# A minibinder against AmmeMemoRadiSam system protein A

We began with a 94-residue helical minibinder that rested three helices and a long loop against its target, bacterial AmmeMemoRadiSam system protein A. Every structure and outcome here was computed, and nothing was measured.

Target sequence: MEKKKEENFPVWLVRKTLEEYLTTGKKIKPPTSIPEKFQKKAGVFVSLHKKGKLRGCIGTFLPTTPNIAYEIIENAISAATKDPRFPPVKKEELKDIDISVDVLSEPEPVSSLEELDPKKYGVIVRRGWQRGLLLPDLEGVDTVEEQIEIAMQKAGLFNVPLEEVKIQKFTVERYRKKNKS

Starting design: NKKEKRRKELERLGEKMLKLAKQLRKKPTKKVKKEMKKLLEKADDQELAVLLAAINEVRAEEEPGKIFVGYNYEEFKEGALNAKKRHIKELKKE

A model of the two together, with the target as the first chain:
């Protein structure tokens, strides 16, 4: 029990990043010794919830920094302070914020909806400049049809024939600290 | 039919919103701010989703690959409404 929670490096890094950034405005650097799997490059999503409600969620679906640790730091700050849906997170809110980190595989094209599984795969839908992404294994998203419909709505695509839409899929490694409530 | 007419309406509006979002980011004028504010004040849920997609696309030019993600549809809709309220406030600040 305790050992597995101590191995939750991504969640720990988000919290440490936000504690420093929201107090001083300074962005930390990763610890000099990080687990090998986080020394690779990947897209990362940081999701913040406050008392069960979304508080911010920003990420990258392609790597934009030297490694996953740097990616987490950047996207933590963005999720907390640059999500236009919410005011910037205040330092005092951090104790009430639940953190989730998704480390993404490289997205790959999908030619058939049979290749999808809303519990295993996230999706990216695209038509022209409009793009929507939905992470896998979300509460209330139980079918491929629901997953695609929601991703298309997030892209602003309504009444668009599916054959005009390019679809990619990806997997995540999800890190979060389960709270008691 | 009504669905195809609405689809085309949203496509036209989306291109307008994308253009305005780019202008607001690069060199906002009073005219551009006023036009965006009018669009936001009349926007329904679908139009707000198009707006968020446009804002995200403009952001991608500075931070490639970044997008907004809600966990479920209800969280997305609530987030879109919050974004509308905040954006209108920012446009009023000059």

The binder's first and third helices met the target around Trp129 and Phe158. Its loop ran along the target strand from Cys57 to Thr60, pairing backbone with backbone, and its fourth helix reached target Arg85 and Lys154. This design was our first reference, the running best against which each candidate was compared.

## Isoleucine 67 to leucine, valine 69 to alanine

The modelled interface improved, and this candidate became the reference. Binder Leu67 kept the backbone hydrogen bond to target Gly59 but leaned on Phe61 instead of Phe45 and Leu133. The smaller Ala69 held only target Phe45, although its backbone bonds to Cys57 and Arg85 reappeared in later models. These contacts did not readily explain the gain.

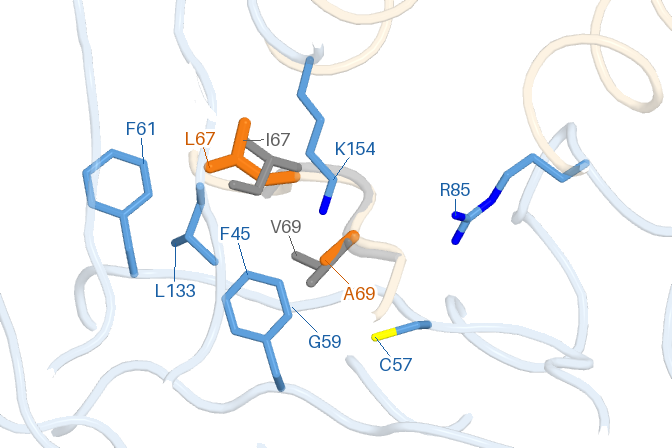
Leu67 and Ala69 near target Phe45 and Phe61, with old side chains gray, new ones orange and target residues blue. In every panel, a dashed line is a polar contact in that particular model; the text follows the consensus of the predictions, so the two can differ.

## Lysine 3 to glutamate, glutamate 57 to leucine

This pair was predicted to be harmless, and the reference stayed. Binder position 3 let go of target Asn159, while Leu57 remained against target Trp129 without glutamate's salt bridge to Arg131. Neither lost contact seemed essential.

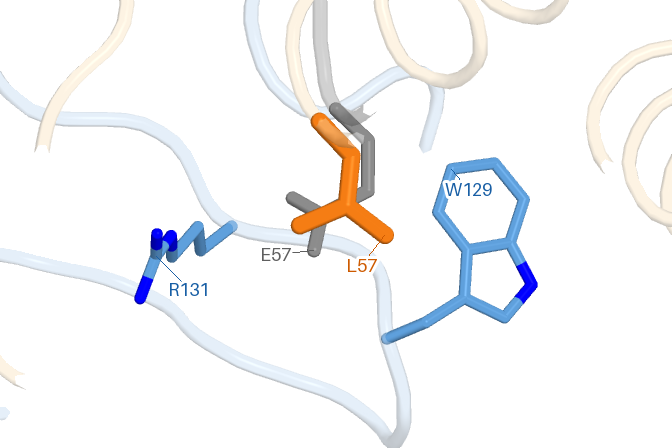
Glutamate 57 to leucine, beside target Trp129 and Arg131.

## Glutamine 46 to aspartate, leucine 67 to serine

Predicted affinity hardly moved, so neither substitution was kept. Binder Asp46 still touched target Phe158. Ser67 traded target Phe61 for Phe45 and preserved the Gly59 bond, suggesting that this backbone pairing did not require a hydrophobic side chain.

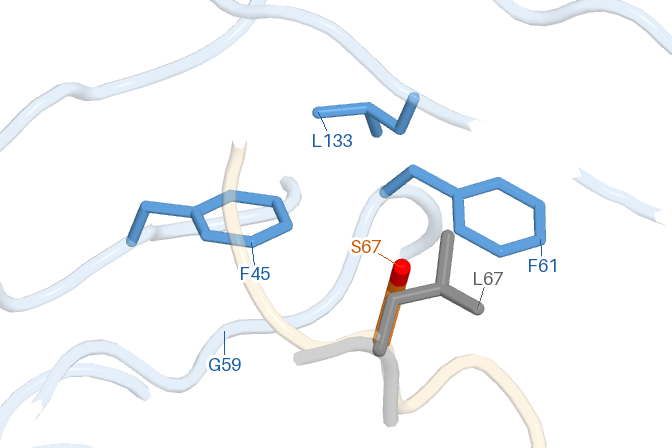
Leucine 67 to serine, near target Phe45, Gly59 and Phe61.

## Tyrosine 71 to aspartate, phenylalanine 76 to tryptophan

These substitutions were predicted to boost binding, and both entered the reference. Binder Tyr71 had rested on target Leu54, whereas aspartate formed salt bridges with target Arg85 and Lys154. Trp76, like phenylalanine, lay against target Gln153 and Lys154. A negative charge between two positive ones was a plausible explanation, though the larger ring may also have contributed.

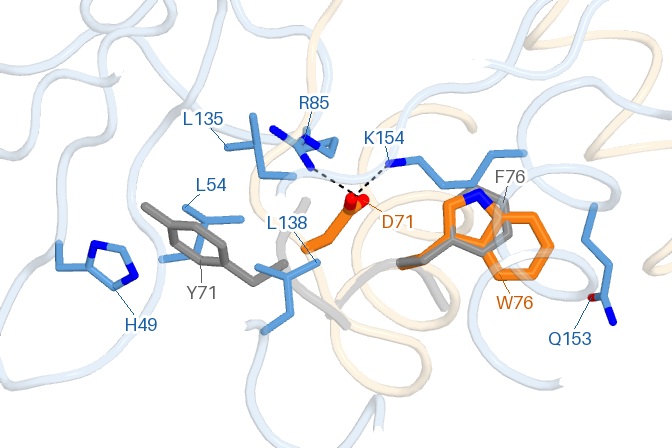
The new Asp71 and Trp76, with target Arg85, Gln153 and Lys154.

## Glycine 14 to methionine, valine 50 to alanine

The modelled interface deteriorated, and the candidate was dropped. Binder Met14 reached target Trp129, Gln130 and Gly156, where glycine had only grazed Trp129. Ala50, however, gave up most of valine's contact with target Gly156 and Phe158. Either lost packing or added bulk could have been responsible.

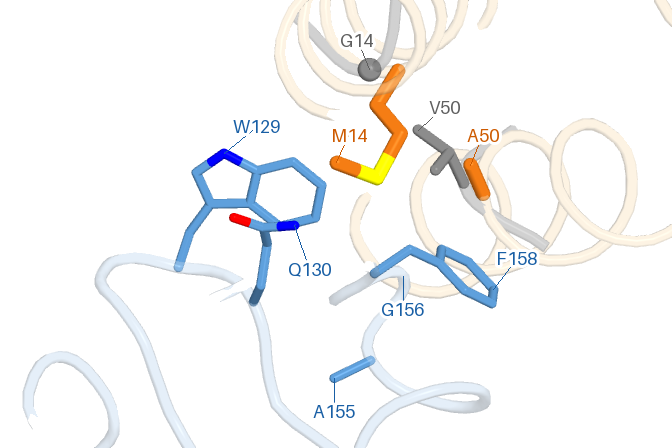
The new Met14 and Ala50, near target Trp129, Gly156 and Phe158.

## Glutamate 63 to glycine, alanine 69 to leucine

Predicted affinity was lower, so the reference stood. Binder position 63 had no stable partner before or after. Leu69 left target Phe45 for Ile58 and Pro84, losing the backbone bonds to Cys57 and Arg85. Leucine's bulk may have displaced the loop, perhaps aided by glycine's flexibility.

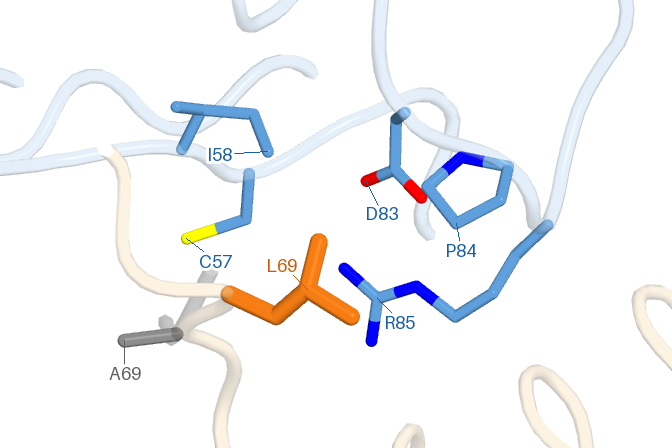
Alanine 69 to leucine near target Ile58 and Pro84, with the old binder overlaid on the new pose.

## Leucine 67 to phenylalanine, glycine 79 to serine

This combination was predicted to be harmful and was set aside. Binder Phe67 kept target Phe45 and Leu133 but exchanged Phe61 for Arg131 and Gly132. Ser79 pressed on target Arg85, which glycine had merely brushed. The contacts did not reveal which change was costly.

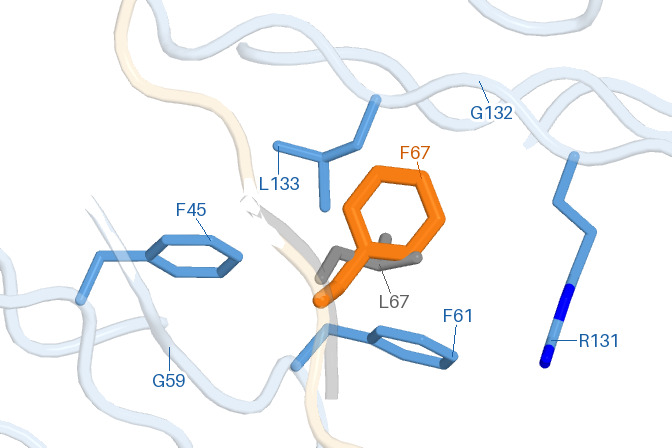
Leucine 67 to phenylalanine, among target Phe45, Arg131 and Leu133.

## Lysine 3 to serine, arginine 7 to glutamate

Together these were predicted to diminish binding, and neither was retained. Binder Glu7 replaced a like-charge encounter with target Arg127 by a salt bridge. But arginine's bridge to target Glu164 vanished, as did binder Glu11's bridge to Arg127, and both substituted positions loosened from target Asn159. The losses apparently outweighed the new pairing.

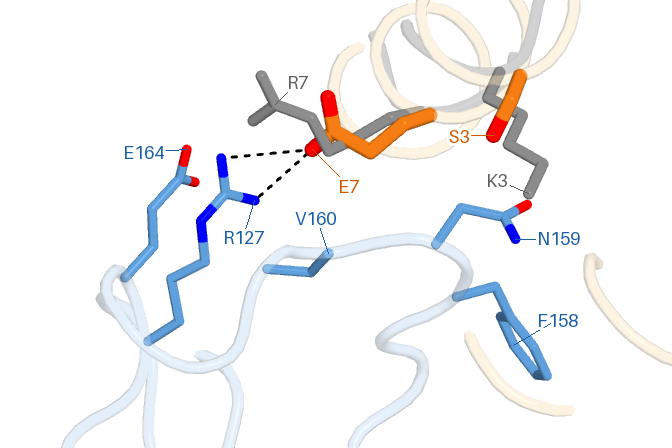
The new Ser3 and Glu7, near target Arg127, Asn159 and Glu164.

## Glutamate 15 to lysine, glutamate 63 to isoleucine

The candidate had lower predicted affinity and went no further. Binder Lys15 lost glutamate's hydrogen bond to target Trp129, probably because lysine cannot accept a bond from the indole NH. Ile63, at a previously unengaged position, only skimmed target Thr64.

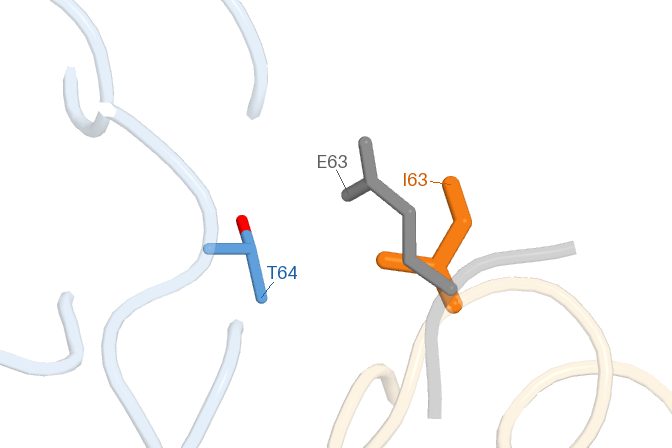
Glutamate 63 to isoleucine, beside target Thr64.

## Leucine 10 to isoleucine, glutamine 46 to methionine

The modelled interface held about level, leaving the reference in place. Binder Ile10 drew back from target Phe158, while Met46 touched it as glutamine had. This patch seemed to tolerate modest reshaping.

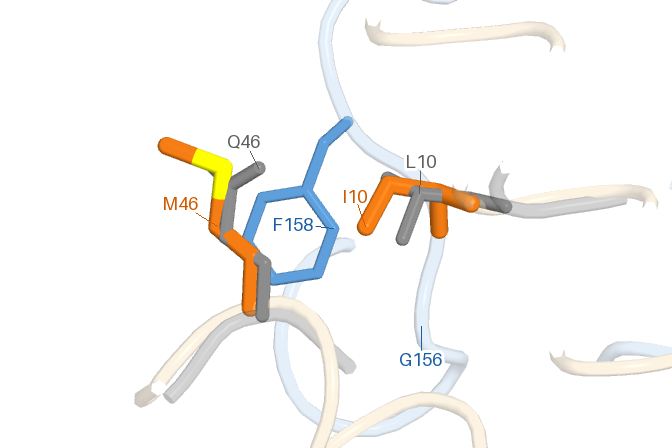
The new Ile10 and Met46, near target Gly156 and Phe158.

## Alanine 53 to valine, alanine 69 to glutamine

Predicted binding weakened, and both alanines stayed. Binder Val53 added target Gln130 and Ala155 to its contacts, and Gln69 reached target Leu135 with its backbone bonds intact. Nearby, though, binder Phe68 lost target Pro84, and binder Asn72 lost its bond to target Glu139. The extra bulk may have unsettled the loop.

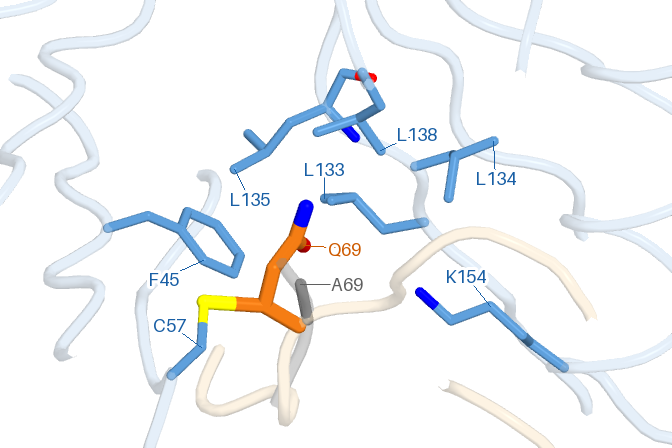
Alanine 69 to glutamine, among target Phe45, Cys57 and Leu135.

## Alanine 69 to aspartate, tyrosine 73 to leucine

Here the modelled interface deteriorated, so the reference remained. Binder Asp69 formed a salt bridge with target Lys154, but binder Asp71 lost both of its own, suggesting competition between neighbouring carboxylates. Leu73 maintained tyrosine's contact with target Ile150.

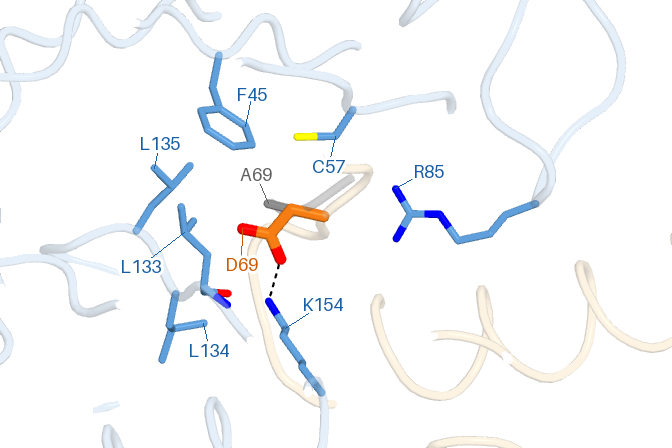
Alanine 69 to aspartate, near target Arg85 and Lys154.

## Glutamate 57 to aspartate, asparagine 72 to aspartate

Predicted affinity was far lower, and the pair was discarded. The binder's shorter Asp57 no longer bridged to target Arg131. Asp72, lacking asparagine's amide donor, lost the hydrogen bond to the backbone of target Glu139, and binder Asp71 parted from target Lys154. Since losing the Arg131 bridge had been tolerated earlier, position 72 was the likelier cause.

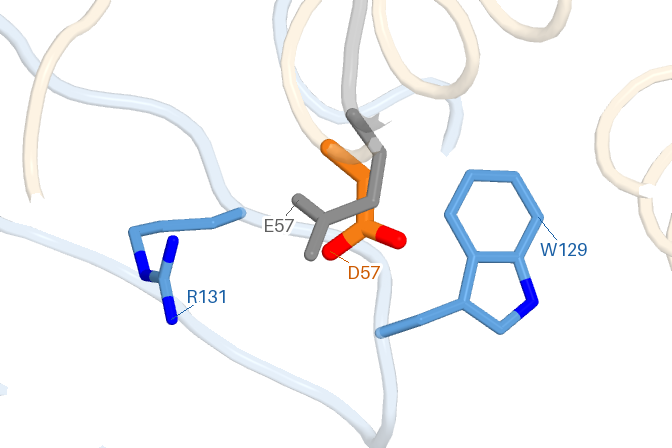
Glutamate 57 to aspartate, beside target Trp129 and Arg131.

## Leucine 67 to isoleucine, phenylalanine 68 to proline

This pair was predicted to be helpful and joined the reference. Binder Ile67, the starting residue, kept leucine's partners. Pro68 lay on target Ile58 and Pro84, where phenylalanine had met Pro84 and Arg85. Binder Lys66 gained a salt bridge with target Glu74, and binder Arg59 engaged target Lys82. Proline may have steadied the loop, but neither substitution was tested alone.

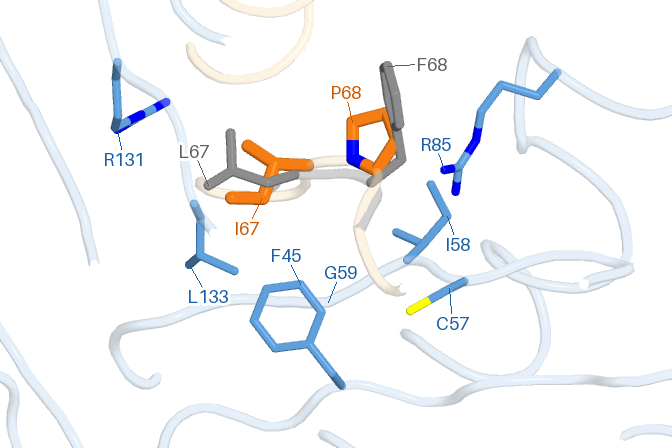
The new Ile67 and Pro68, near target Phe45, Ile58 and Gly59.

## Arginine 7 to lysine, isoleucine 67 to phenylalanine

Predicted binding was essentially unchanged, and so the reference held. Binder Lys7 preserved arginine's charge and contacts, including the bridge to target Glu164. Phe67 traded target Phe45 and Leu133 for Arg131 while keeping the Gly59 backbone bond.

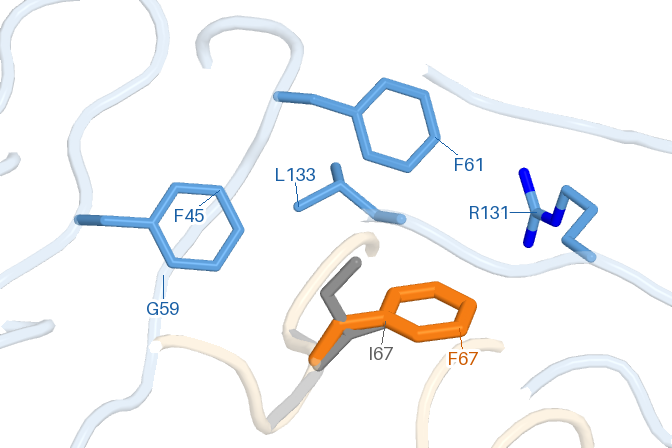
Isoleucine 67 to phenylalanine, near target Gly59, Phe61 and Arg131.

## Proline 68 to tyrosine, asparagine 72 to serine

The modelled interface deteriorated sharply, and neither change survived. Binder Tyr68 kept proline's partners, but the shorter Ser72 lost the bond to target Glu139. Binder Lys66 also lost its bridge to target Glu74, hinting at a wider shift of the loop.

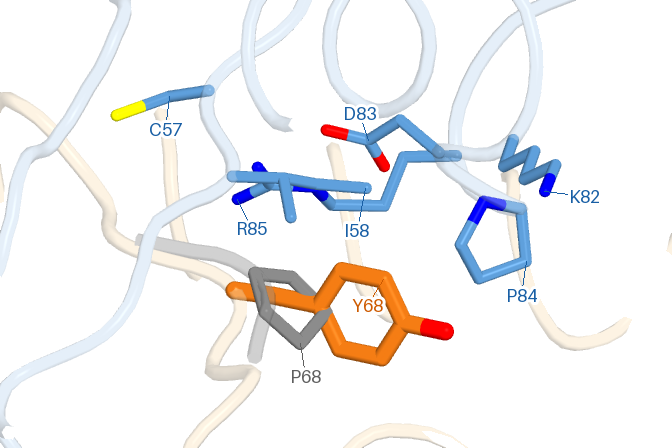
Proline 68 to tyrosine, beside target Ile58 and Pro84.

## Proline 68 to phenylalanine, asparagine 72 to tyrosine

These substitutions were predicted to diminish binding greatly and were rejected. Binder Phe68 added contact with target Arg85, and Tyr72 lay on target Leu138 while still bonding to the Glu139 backbone. Yet the salt bridges from binder Lys66 to target Glu74 and binder Asp71 to target Arg85 disappeared. Keeping the Glu139 bond was apparently not enough.

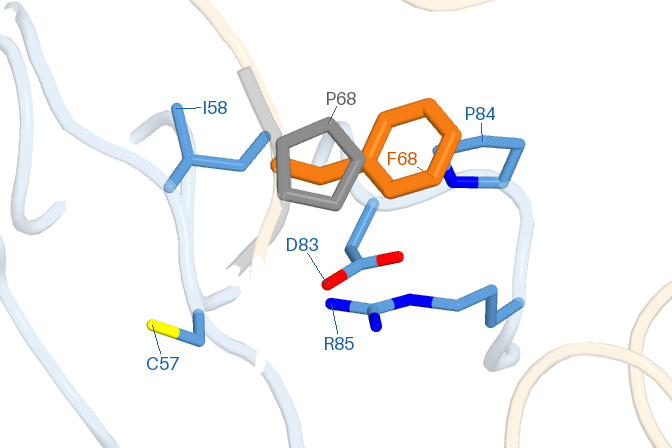
Proline 68 to phenylalanine, near target Ile58, Pro84 and Arg85.

## The resulting design and what the predictions favored

The best design was the reference that introduced Pro68, with a modelled interface far better than the start's. It carried phenylalanine 68 to proline, valine 69 to alanine, tyrosine 71 to aspartate and phenylalanine 76 to tryptophan.

Final design: NKKEKRRKELERLGEKMLKLAKQLRKKPTKKVKKEMKKLLEKADDQELAVLLAAINEVRAEEEPGKIPAGDNYEEWKEGALNAKKRHIKELKKE

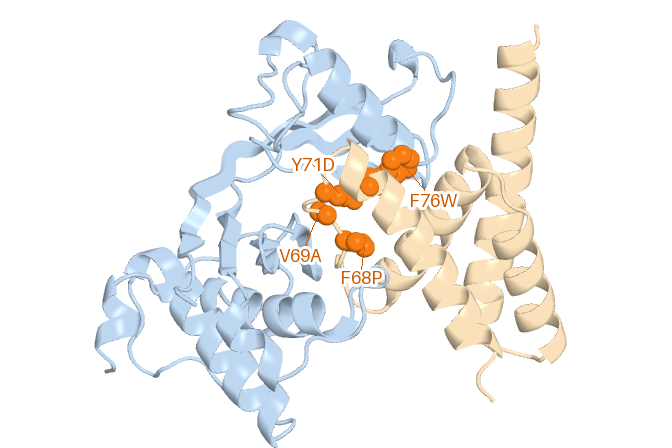
The final complex, with the target pale blue, the binder pale orange and side chains differing from the start as orange spheres.

Because substitutions came in pairs, individual preferences remained inferences. The predictions favored a binder loop paired with the backbone of target Cys57 and Gly59, with proline at 68, a small alanine at 69, aspartate at 71 between target Arg85 and Lys154, and asparagine at 72. Position 67 was more permissive.

On the binder's helices, they favored an aromatic ring at 76, hydrophobic packing from Val50 near target Phe158, a positive charge at 7 facing target Glu164, and a hydrogen-bond acceptor at 15 for target Trp129. They disfavored bulk or negative charge at binder position 69 and, most strongly, every candidate that replaced Asn72.